# Fitting a helical minibinder to a winged helix-turn-helix regulator

The surface covered by this binder is formed by the target's N-terminal helices and a helical stretch nearer its C-terminus, where aromatic and aliphatic side chains lie among charged ones. The target is a winged helix-turn-helix transcriptional regulator from Ignavibacteria, and the binder is a three-helix protein of 69 residues.

Target sequence: MMENIRFFKALCDPNRLRILKMLQTRVLCVCELTEALGLAASTVSNHCKVLKEAGFLIEKKDGKWVNYGLNPAPADERIPRFLNELDFWLADKGDSIKWQETACRVDRNVICCR

Starting binder: NEEEEEELEELEEIFEKMFEVFAEFSPALAKRMMKFFEDLLEEESDDEEGREAAKRLERVRRRYRRFLQ

This is the structural model for those sequences.
Amino acid sequence: MMENIRFFKALCDPNRLRILKMLQTRVLCVCELTEALGLAASTVSNHCKVLKEAGFLIEKKDGKWVNYGLNPAPADERIPRFLNELDFWLADKGDSIKWQETACRVDRNVICCR
Amino acid sequence: NEEEEEELEELEEIFEKMFEVFAEFSPALAKRMMKFFEDLLEEESDDEEGREAAKRLERVRRRYRRFLQ
């Protein structure tokens, strides 16, 4: 019961779905996600925590940087099945292409320095 | 089993919110996601908990049937 609540609750925000789609492309830090989504850093950090606690993401600290990537071996078998469907469902939207292009651009030696 | 009913009511509320989120992208996406999760929960229904969760998801889908056509 608690695993169902955590799993489905993680999907109850459109920006968390966008984060999952972007991380299907590559590992990103909080400031890269913030730049891509136009959200506050604290909001993005909270979204990533919710997704990590549900098993979708892994956190990787690199000095002062906090990076997030998709969990390569989630304990919940529903996670890879959902992510496979998400890839198909969002691929038909221009937003999906836009987020993939944005994720590629922020990777080019652009770490948030502000 | 008041505790089980409270958890199922919370899960139903979560399903309603999930529908709203997917419907923001498109009604077609919401339809596909609801069907996917209904099938997923039924496949995992070795126990009553999974079957009850699937019933709550179907109640939510019926409530929003007009948007899913």

All structures and binding changes described here come from computational prediction, and none has been measured. Each candidate adds mutations to the running best, initially the starting binder, and is compared with it. Mutations always refer to the binder, and target residues are identified as such.

## The central patch and its flanks

The first candidate combines p.Ile14Met and p.Glu24Val in helix 1. Ile14 rests against target Ile5, Phe8 and Lys9, while Glu24 only grazes target Pro14. The pair is predicted to impair binding. Met14 no longer reaches target Phe8, binder residues 10 and 11 lose their hold on target Ile5, and Val24 remains peripheral. Branched isoleucine may fit here better than flexible methionine, although either mutation could be responsible.

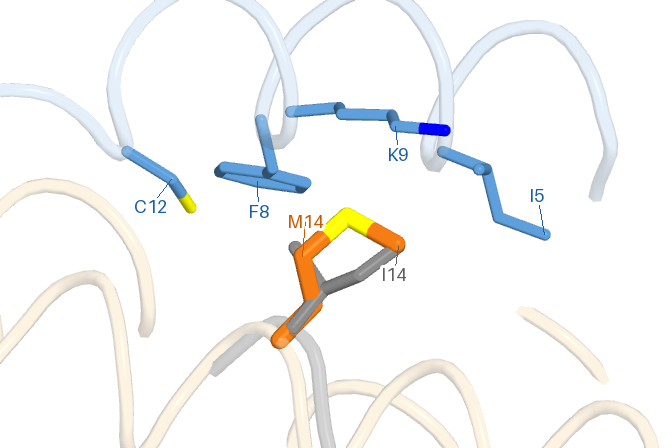
The p.Ile14Met site beside target Ile5, Phe8, Lys9 and Cys12, with the old side chain in gray, the new one in orange and target residues in blue. Each close-up shows one of several predicted models, with close polar atoms joined by dashes; the discussion ignores those that don't recur across predictions.

In helix 2, p.Phe37Leu replaces a ring nestled among target Phe7, Phe8, Leu11 and Phe82, and p.Leu40Thr replaces a side chain lying along target Arg78 and Arg81. This candidate is also predicted to impair binding. Leu37 keeps only target Phe8, and Thr40 only target Arg78. The smaller side chains probably leave hydrophobic surface uncovered.

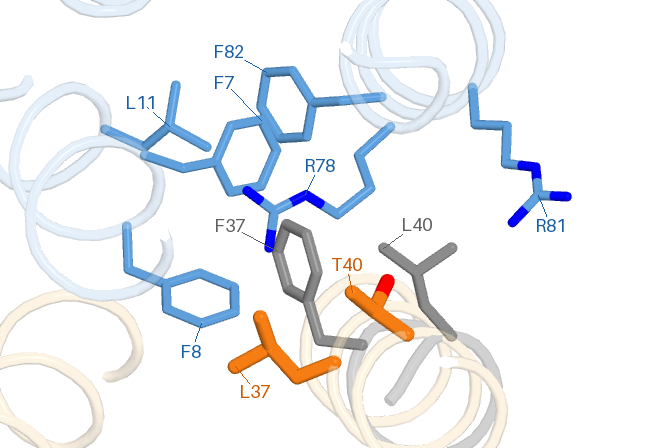
The p.Phe37Leu and p.Leu40Thr sites with target Phe7, Phe8, Leu11, Arg78, Arg81 and Phe82.

Near the start of helix 2, Ala28 has no steady target contact and Leu29 touches target Trp89. Introducing p.Ala28Arg and p.Leu29Phe is predicted to improve binding, and both are carried forward in the new running best. Phe29 spreads across target Leu86, Trp89 and Leu90, whereas Arg28 merely brushes the tryptophan. The ring's wider hydrophobic coverage is the likelier explanation, though it is not tested alone.

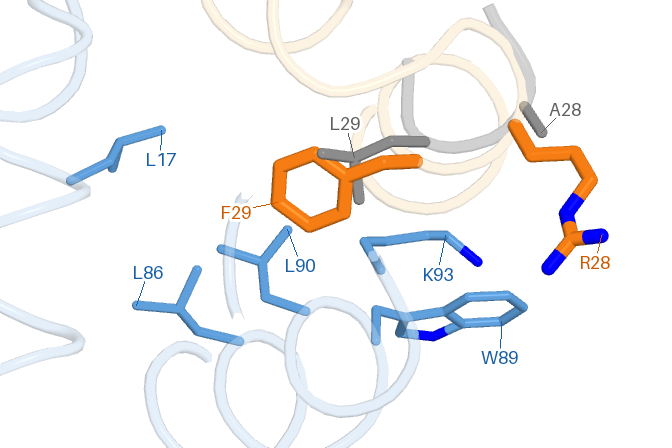
The p.Leu29Phe and p.Ala28Arg sites with target Leu17, Leu86, Trp89, Leu90 and Lys93.

The next candidate pairs p.Val21Thr with p.Glu38Asp. Val21 sits against target Cys12, Asp13, Pro14 and Leu17, and Glu38 makes no lasting contact. Together the mutations are predicted to impair binding. Thr21 donates a hydrogen bond to the backbone of target Cys12 but gives up target Leu17, and packing around target Asn4 and Ile5 loosens. Asp38 stays off the interface, yet aspartate's low helix propensity could carry a cost.

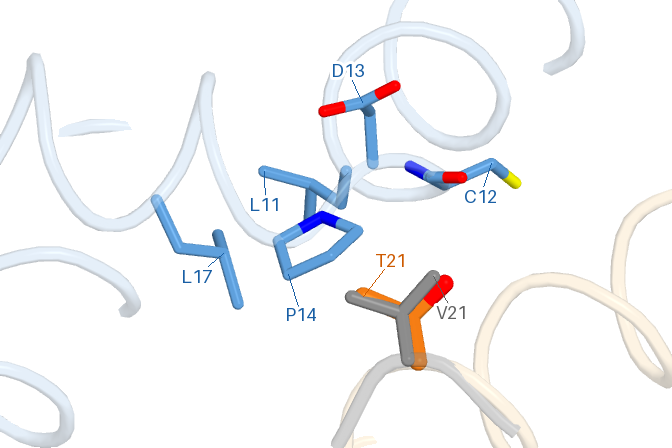
The p.Val21Thr site with target Leu11, Cys12, Asp13, Pro14 and Leu17.

Binder Met33 and Phe36 both lie against target Phe82 and Glu85, with Phe36 also meeting target Arg81. Changing them through p.Met33Val and p.Phe36Trp is predicted to impair binding. Val33 keeps the same partners, but Trp36 shifts from target Glu85 toward Arg78, and the salt bridge from binder Glu43 to target Arg81 disappears. The larger ring may disturb this charged border.

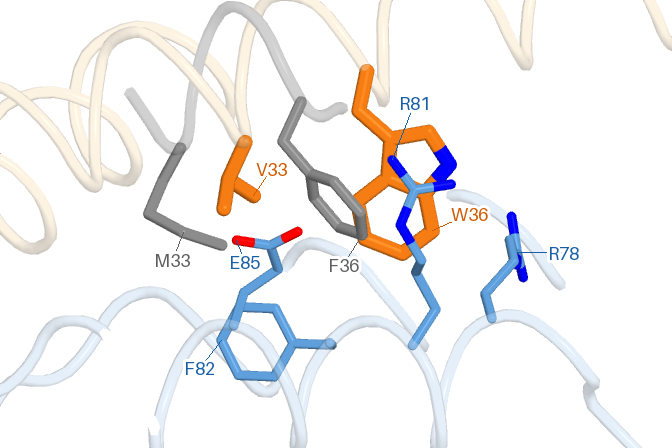
The p.Phe36Trp and p.Met33Val sites with target Arg78, Arg81, Phe82 and Glu85.

The mutations p.Phe25Ala and p.Leu41Trp act far apart. Phe25 lies among target Pro14, Leu17, Arg18 and Leu90, and Leu41 touches target Phe8. Their combination is predicted to impair binding severely. Ala25 loses its former partners, instead meeting target Trp89 and making a backbone hydrogen bond to target Lys93, while Trp41 adds target Asn4. An emptied pocket and crowding near the central patch are both plausible causes.

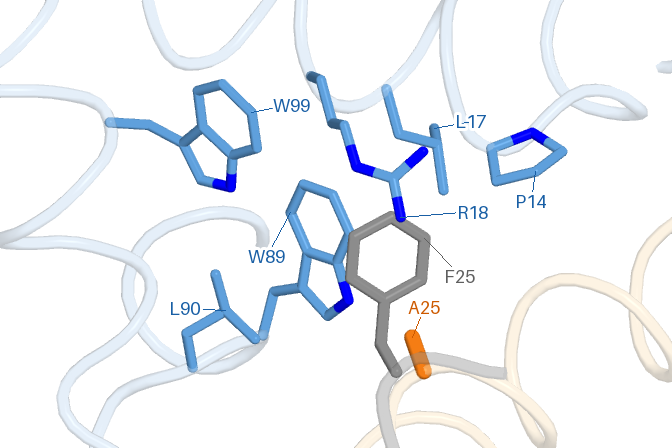
The p.Phe25Ala site with target Pro14, Leu17, Arg18, Trp89, Leu90 and Trp99.

With p.Met18Ile and p.Leu40Asp, the residues replaced are a methionine on target Phe8 and Leu11 and the leucine along target Arg78 and Arg81. Again the mutations are predicted to impair binding greatly. Ile18 touches only target Cys12, and Asp40 forms a salt bridge with target Arg78 but leaves Arg81. The new charge pair apparently cannot make up for the lost nonpolar packing.

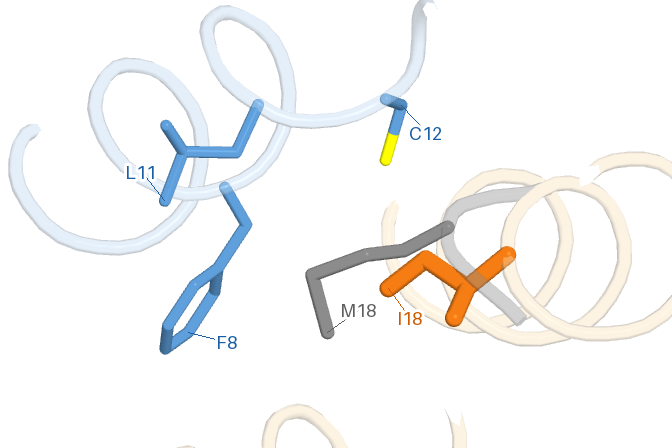
The p.Met18Ile site with target Phe8, Leu11 and Cys12.

## The outer face of helix 2 and the neighboring core

Binder Arg32 leans on target Trp89, and Leu40 still rests on target Arg78 and Arg81. A candidate carrying p.Arg32Tyr and p.Leu40Tyr is predicted to leave binding about the same, so neither is retained. Tyr32 keeps the tryptophan contact and hydrogen bonds to target Glu85. Tyr40 lies on target Arg78 and hydrogen bonds to target Glu77. These gains may be offset by the loss of the salt bridges from binder Glu43 and Glu44.

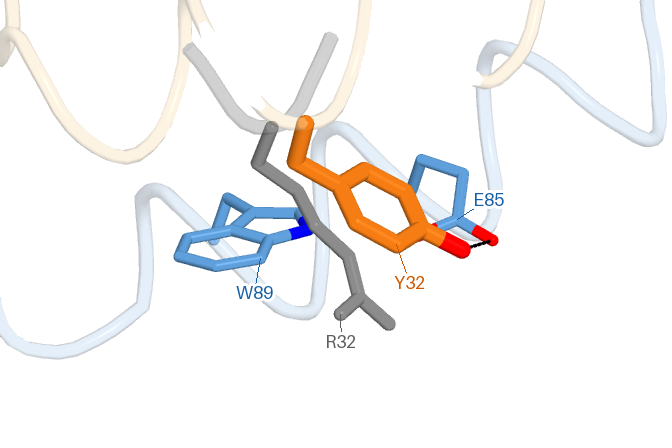
The p.Arg32Tyr site with target Glu85 and Trp89.

Next come p.Leu11Met, where the leucine touches target Asn4 and Ile5, and p.Met33Phe, where the methionine touches target Phe82 and Glu85. The two are predicted to impair binding. Met11 adds target Phe8, and Phe33 adds target Leu86 and Trp89, but binder Met18 loses target Leu11 and binder Phe25 loses target Leu90. Extra bulk may be displacing neighbors that already fit well.

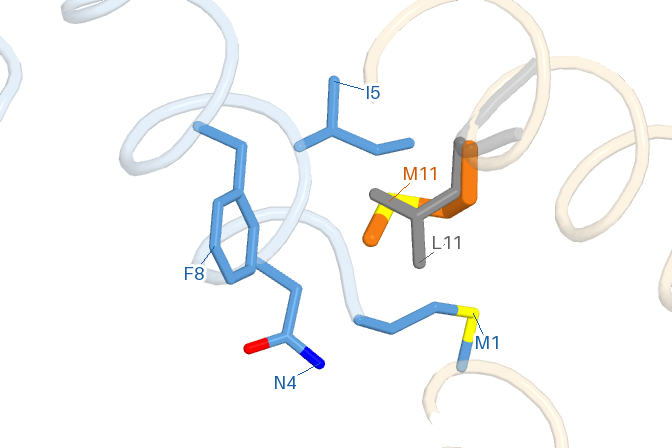
The p.Leu11Met site with target Met1, Asn4, Ile5 and Phe8.

Two binder rings change in p.Phe22Met and p.Phe36Tyr. Phe22 contacts target Leu17, and Phe36 spans target Arg81, Phe82 and Glu85. The result is predicted to impair binding. Met22 moves onto target Leu11 and Phe82, Tyr36 holds only target Arg81, and binder Glu44 loses its salt bridge to target Arg78. Accommodating the added hydroxyl may pull the ring out of position.

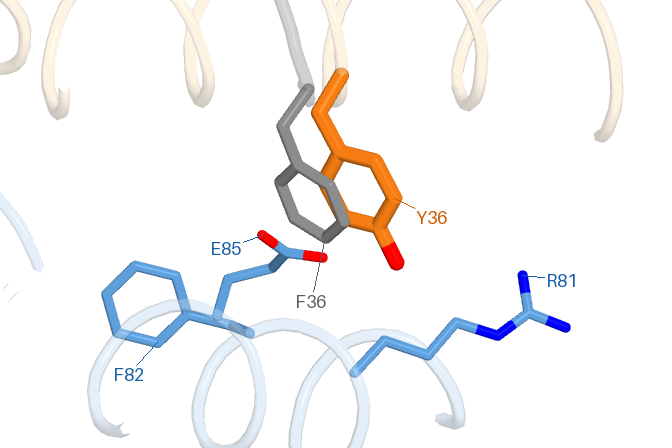
The p.Phe36Tyr site with target Arg81, Phe82 and Glu85.

## The loop and the N-terminal helix of the target

The mutation p.Val21Thr returns, now with p.Ala53Val in helix 3. Val21 contacts target residues 12 to 14 and Leu17, while Ala53 has no steady partner. This pairing is predicted to improve binding and becomes the running best, with both mutations kept. Thr21 again hydrogen bonds to the backbone of target Cys12. Val53 reaches target Met1, whose backbone gains a hydrogen bond from binder Glu49. Since Thr21 appears with opposite outcomes, its companion probably matters: Val53 may help, Asp38 may hurt, or both.

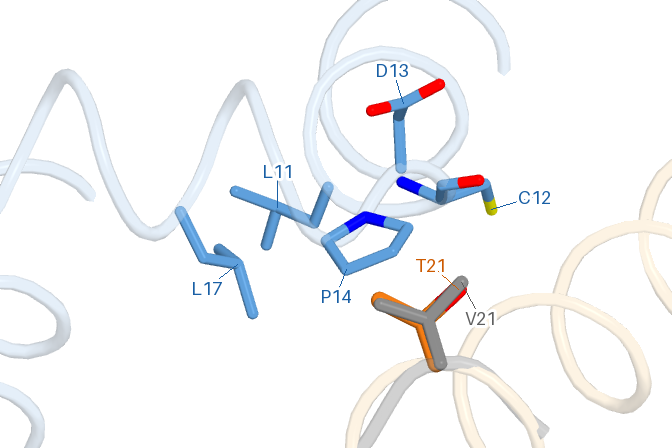
The p.Val21Thr site with target Leu11, Cys12, Asp13, Pro14 and Leu17.

Binder Leu11 covers target Asn4 and Ile5, and binder Leu41 meets target Phe8. Substituting both, with p.Leu11Val and p.Leu41Gln, is predicted to impair binding sharply. Val11 retains only target Ile5, Gln41 just skims target Phe8 and Arg78, and binder Phe37 loses target Leu11. A shorter side chain and a more polar one likely weaken the hydrophobic packing around target Phe8.

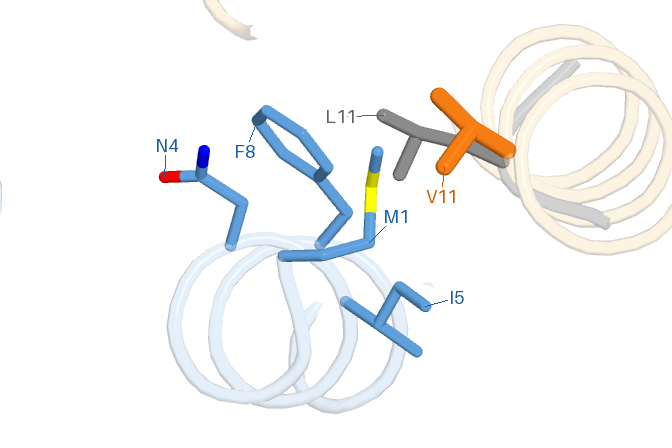
The p.Leu11Val site with target Met1, Asn4, Ile5 and Phe8.

The following candidate has p.Glu7Asp and p.Met18Phe. Glu7 touches target Met1, and Met18 lies on target Phe8 and Leu11. It is predicted to impair binding substantially. Asp7 adds target Ile5 and Phe18 adds target Cys12, but the hydrogen bond from binder Thr21 is lost. Considered with the isoleucine variant, this suggests that position 18 suits a flexible, unbranched side chain, although neither replacement is isolated.

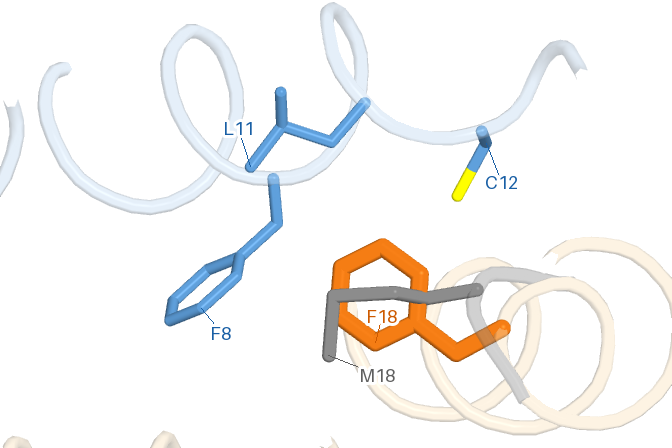
The p.Met18Phe site with target Phe8, Leu11 and Cys12.

## Aromatic contacts and the margins

In the running best, Phe25 is surrounded by target Pro14, Leu17, Arg18, Leu90 and Trp99, and Arg32 rests on target Trp89. The mutations p.Phe25His and p.Arg32Trp are predicted to impair binding severely. No reliable bound arrangement emerges, so contacts cannot explain the result. A polar imidazole in a mostly nonpolar pocket is one possible cause, and the bulk of Trp32 is another.

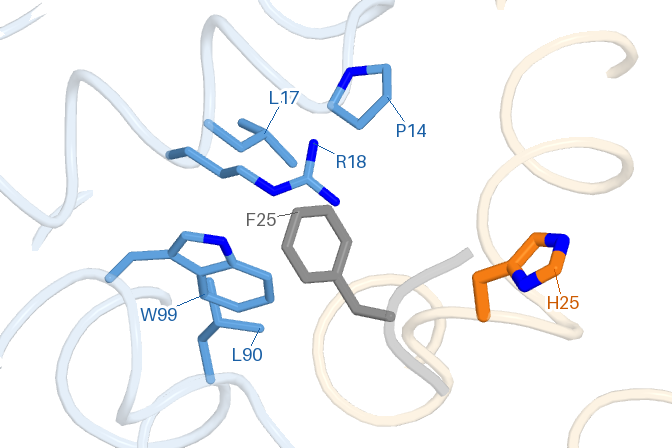
The p.Phe25His variant laid onto the earlier design's pose, with target Pro14, Leu17, Arg18, Leu90 and Trp99.

Another candidate joins p.Leu8Ile, at a contact with target Met1, to p.Phe36Leu, at the ring spanning target Arg81, Phe82 and Glu85. These mutations are predicted to impair binding. Ile8 has no steady partner, Leu36 misses target Phe82, and the salt bridge from binder Glu43 breaks. Leucine may lack the reach and flat face of the original ring.

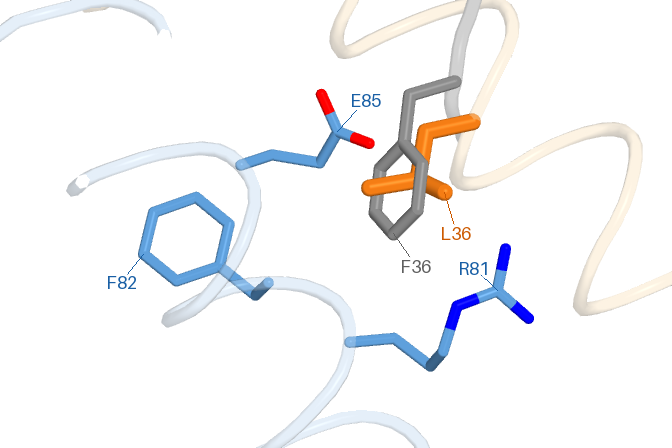
The p.Phe36Leu site with target Arg81, Phe82 and Glu85.

The pair p.Phe15Tyr and p.Phe25Tyr adds a hydroxyl to the ring on target Phe8 and to the ring between target Pro14 and Trp99. This is predicted to impair binding greatly. Tyr15 keeps its partner. Tyr25 hydrogen bonds to the backbone of target Pro14 but no longer packs against that residue or target Arg18. Binder Phe37 and Leu41 also lose contacts, suggesting that accommodating one or both hydroxyls disturbs the wider interface.

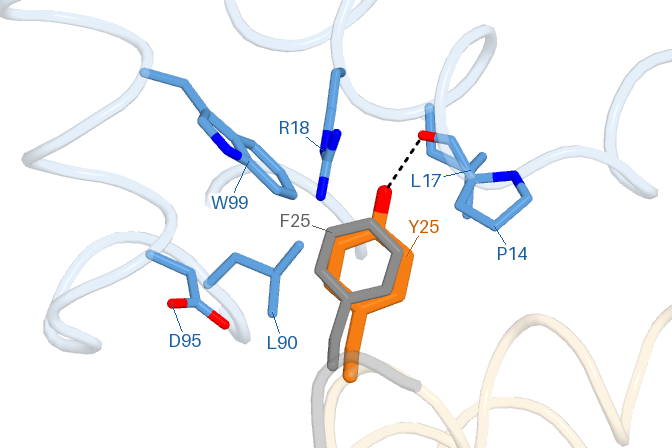
The p.Phe25Tyr site with target Pro14, Leu17, Arg18, Leu90, Asp95 and Trp99.

Binder Leu11, on target Asn4 and Ile5, and Phe36, on target Arg81, Phe82 and Glu85, next change through p.Leu11Trp and p.Phe36Ile. The candidate is predicted to impair binding. Trp11 extends to target Met1 and Phe8, but binder Leu8 and Met18 lose contacts, and Ile36 misses target Phe82. The tryptophan may gain its coverage at its neighbors' expense.

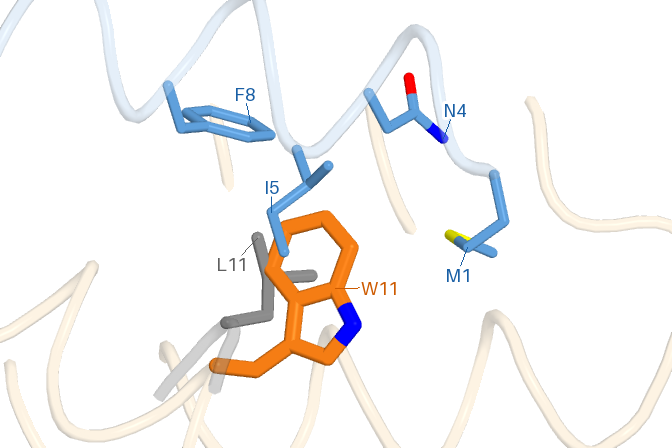
The p.Leu11Trp site with target Met1, Asn4, Ile5 and Phe8.

With p.Glu7Arg and p.Phe25Leu, the charge beside target Met1 is reversed and the ring between target Pro14 and Trp99 becomes aliphatic. Binding is predicted to be essentially unchanged, and the running best stands. Arg7 still touches target Met1. Leu25 keeps target Pro14 and Leu17 and meets Trp89 in place of its other partners. Given the alanine, histidine and tyrosine variants, nonpolar bulk seems more important here than aromaticity.

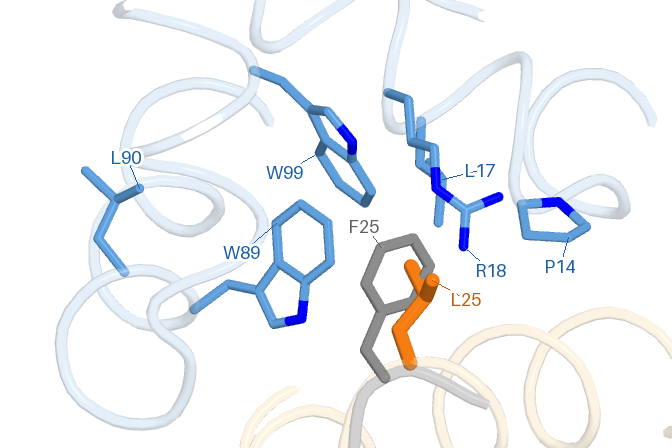
The p.Phe25Leu site with target Pro14, Leu17, Arg18, Trp89, Leu90 and Trp99.

Binder Glu7 and Val53 both touch target Met1. Introducing p.Glu7Leu and p.Val53Ile is predicted to have little effect on binding, and neither is kept. Both new residues retain that contact, and Leu7 also reaches target Ile5. This margin is probably too exposed to reward additional hydrophobic surface.

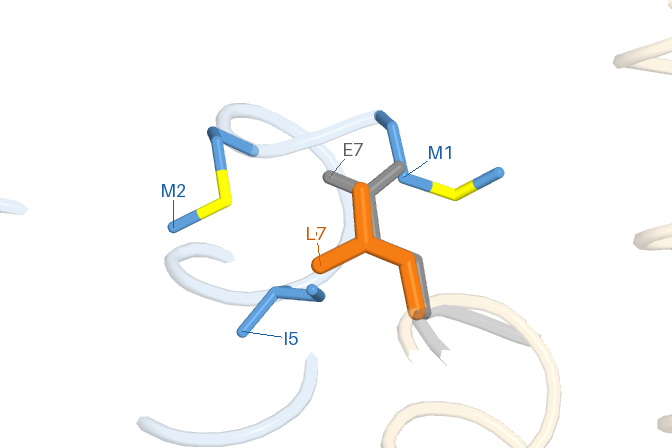
The p.Glu7Leu site with target Met1, Met2 and Ile5.

## The assembled interface

The best design overall carries p.Val21Thr, p.Ala28Arg, p.Leu29Phe and p.Ala53Val. Its interface is modelled with confidence, and it is predicted to bind better than the starting design.

Final binder: NEEEEEELEELEEIFEKMFETFAEFSPRFAKRMMKFFEDLLEEESDDEEGREVAKRLERVRRRYRRFLQ

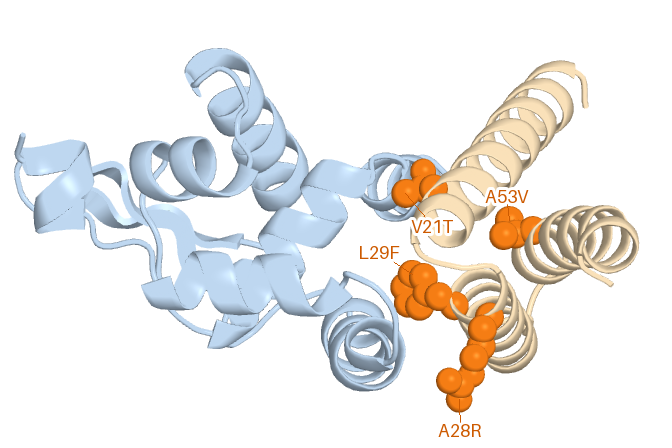
The whole final complex, with the target in pale blue, the binder in pale orange and side chains that differ from the start as orange spheres.

Because mutations come in pairs, preferences at single positions remain inferences. The predictions favor a closely fitted hydrophobic center, with binder Leu11, Ile14, Phe15, Met18, Phe37 and Leu41 covering target Ile5, Phe8 and Leu11. They favor phenylalanine at binder position 29 against target Leu86, Trp89 and Leu90, and a large nonpolar residue, phenylalanine or leucine, at position 25. Phe36 fits across target Arg81, Phe82 and Glu85, with Met33 alongside, and every candidate replacing either fares worse.

At the margins, the favored design places Thr21 by the backbone of target Cys12 and Val53 on target Met1. A sizable side chain at binder position 40, beside Glu43 and Glu44, complements target Arg78 and Arg81, while position 7 accepts arginine or leucine. The predictions argue against shrinking core side chains, crowding positions 11 and 18, adding polarity at 25 or 41, and trading established hydrophobic packing for a new hydrogen bond or salt bridge.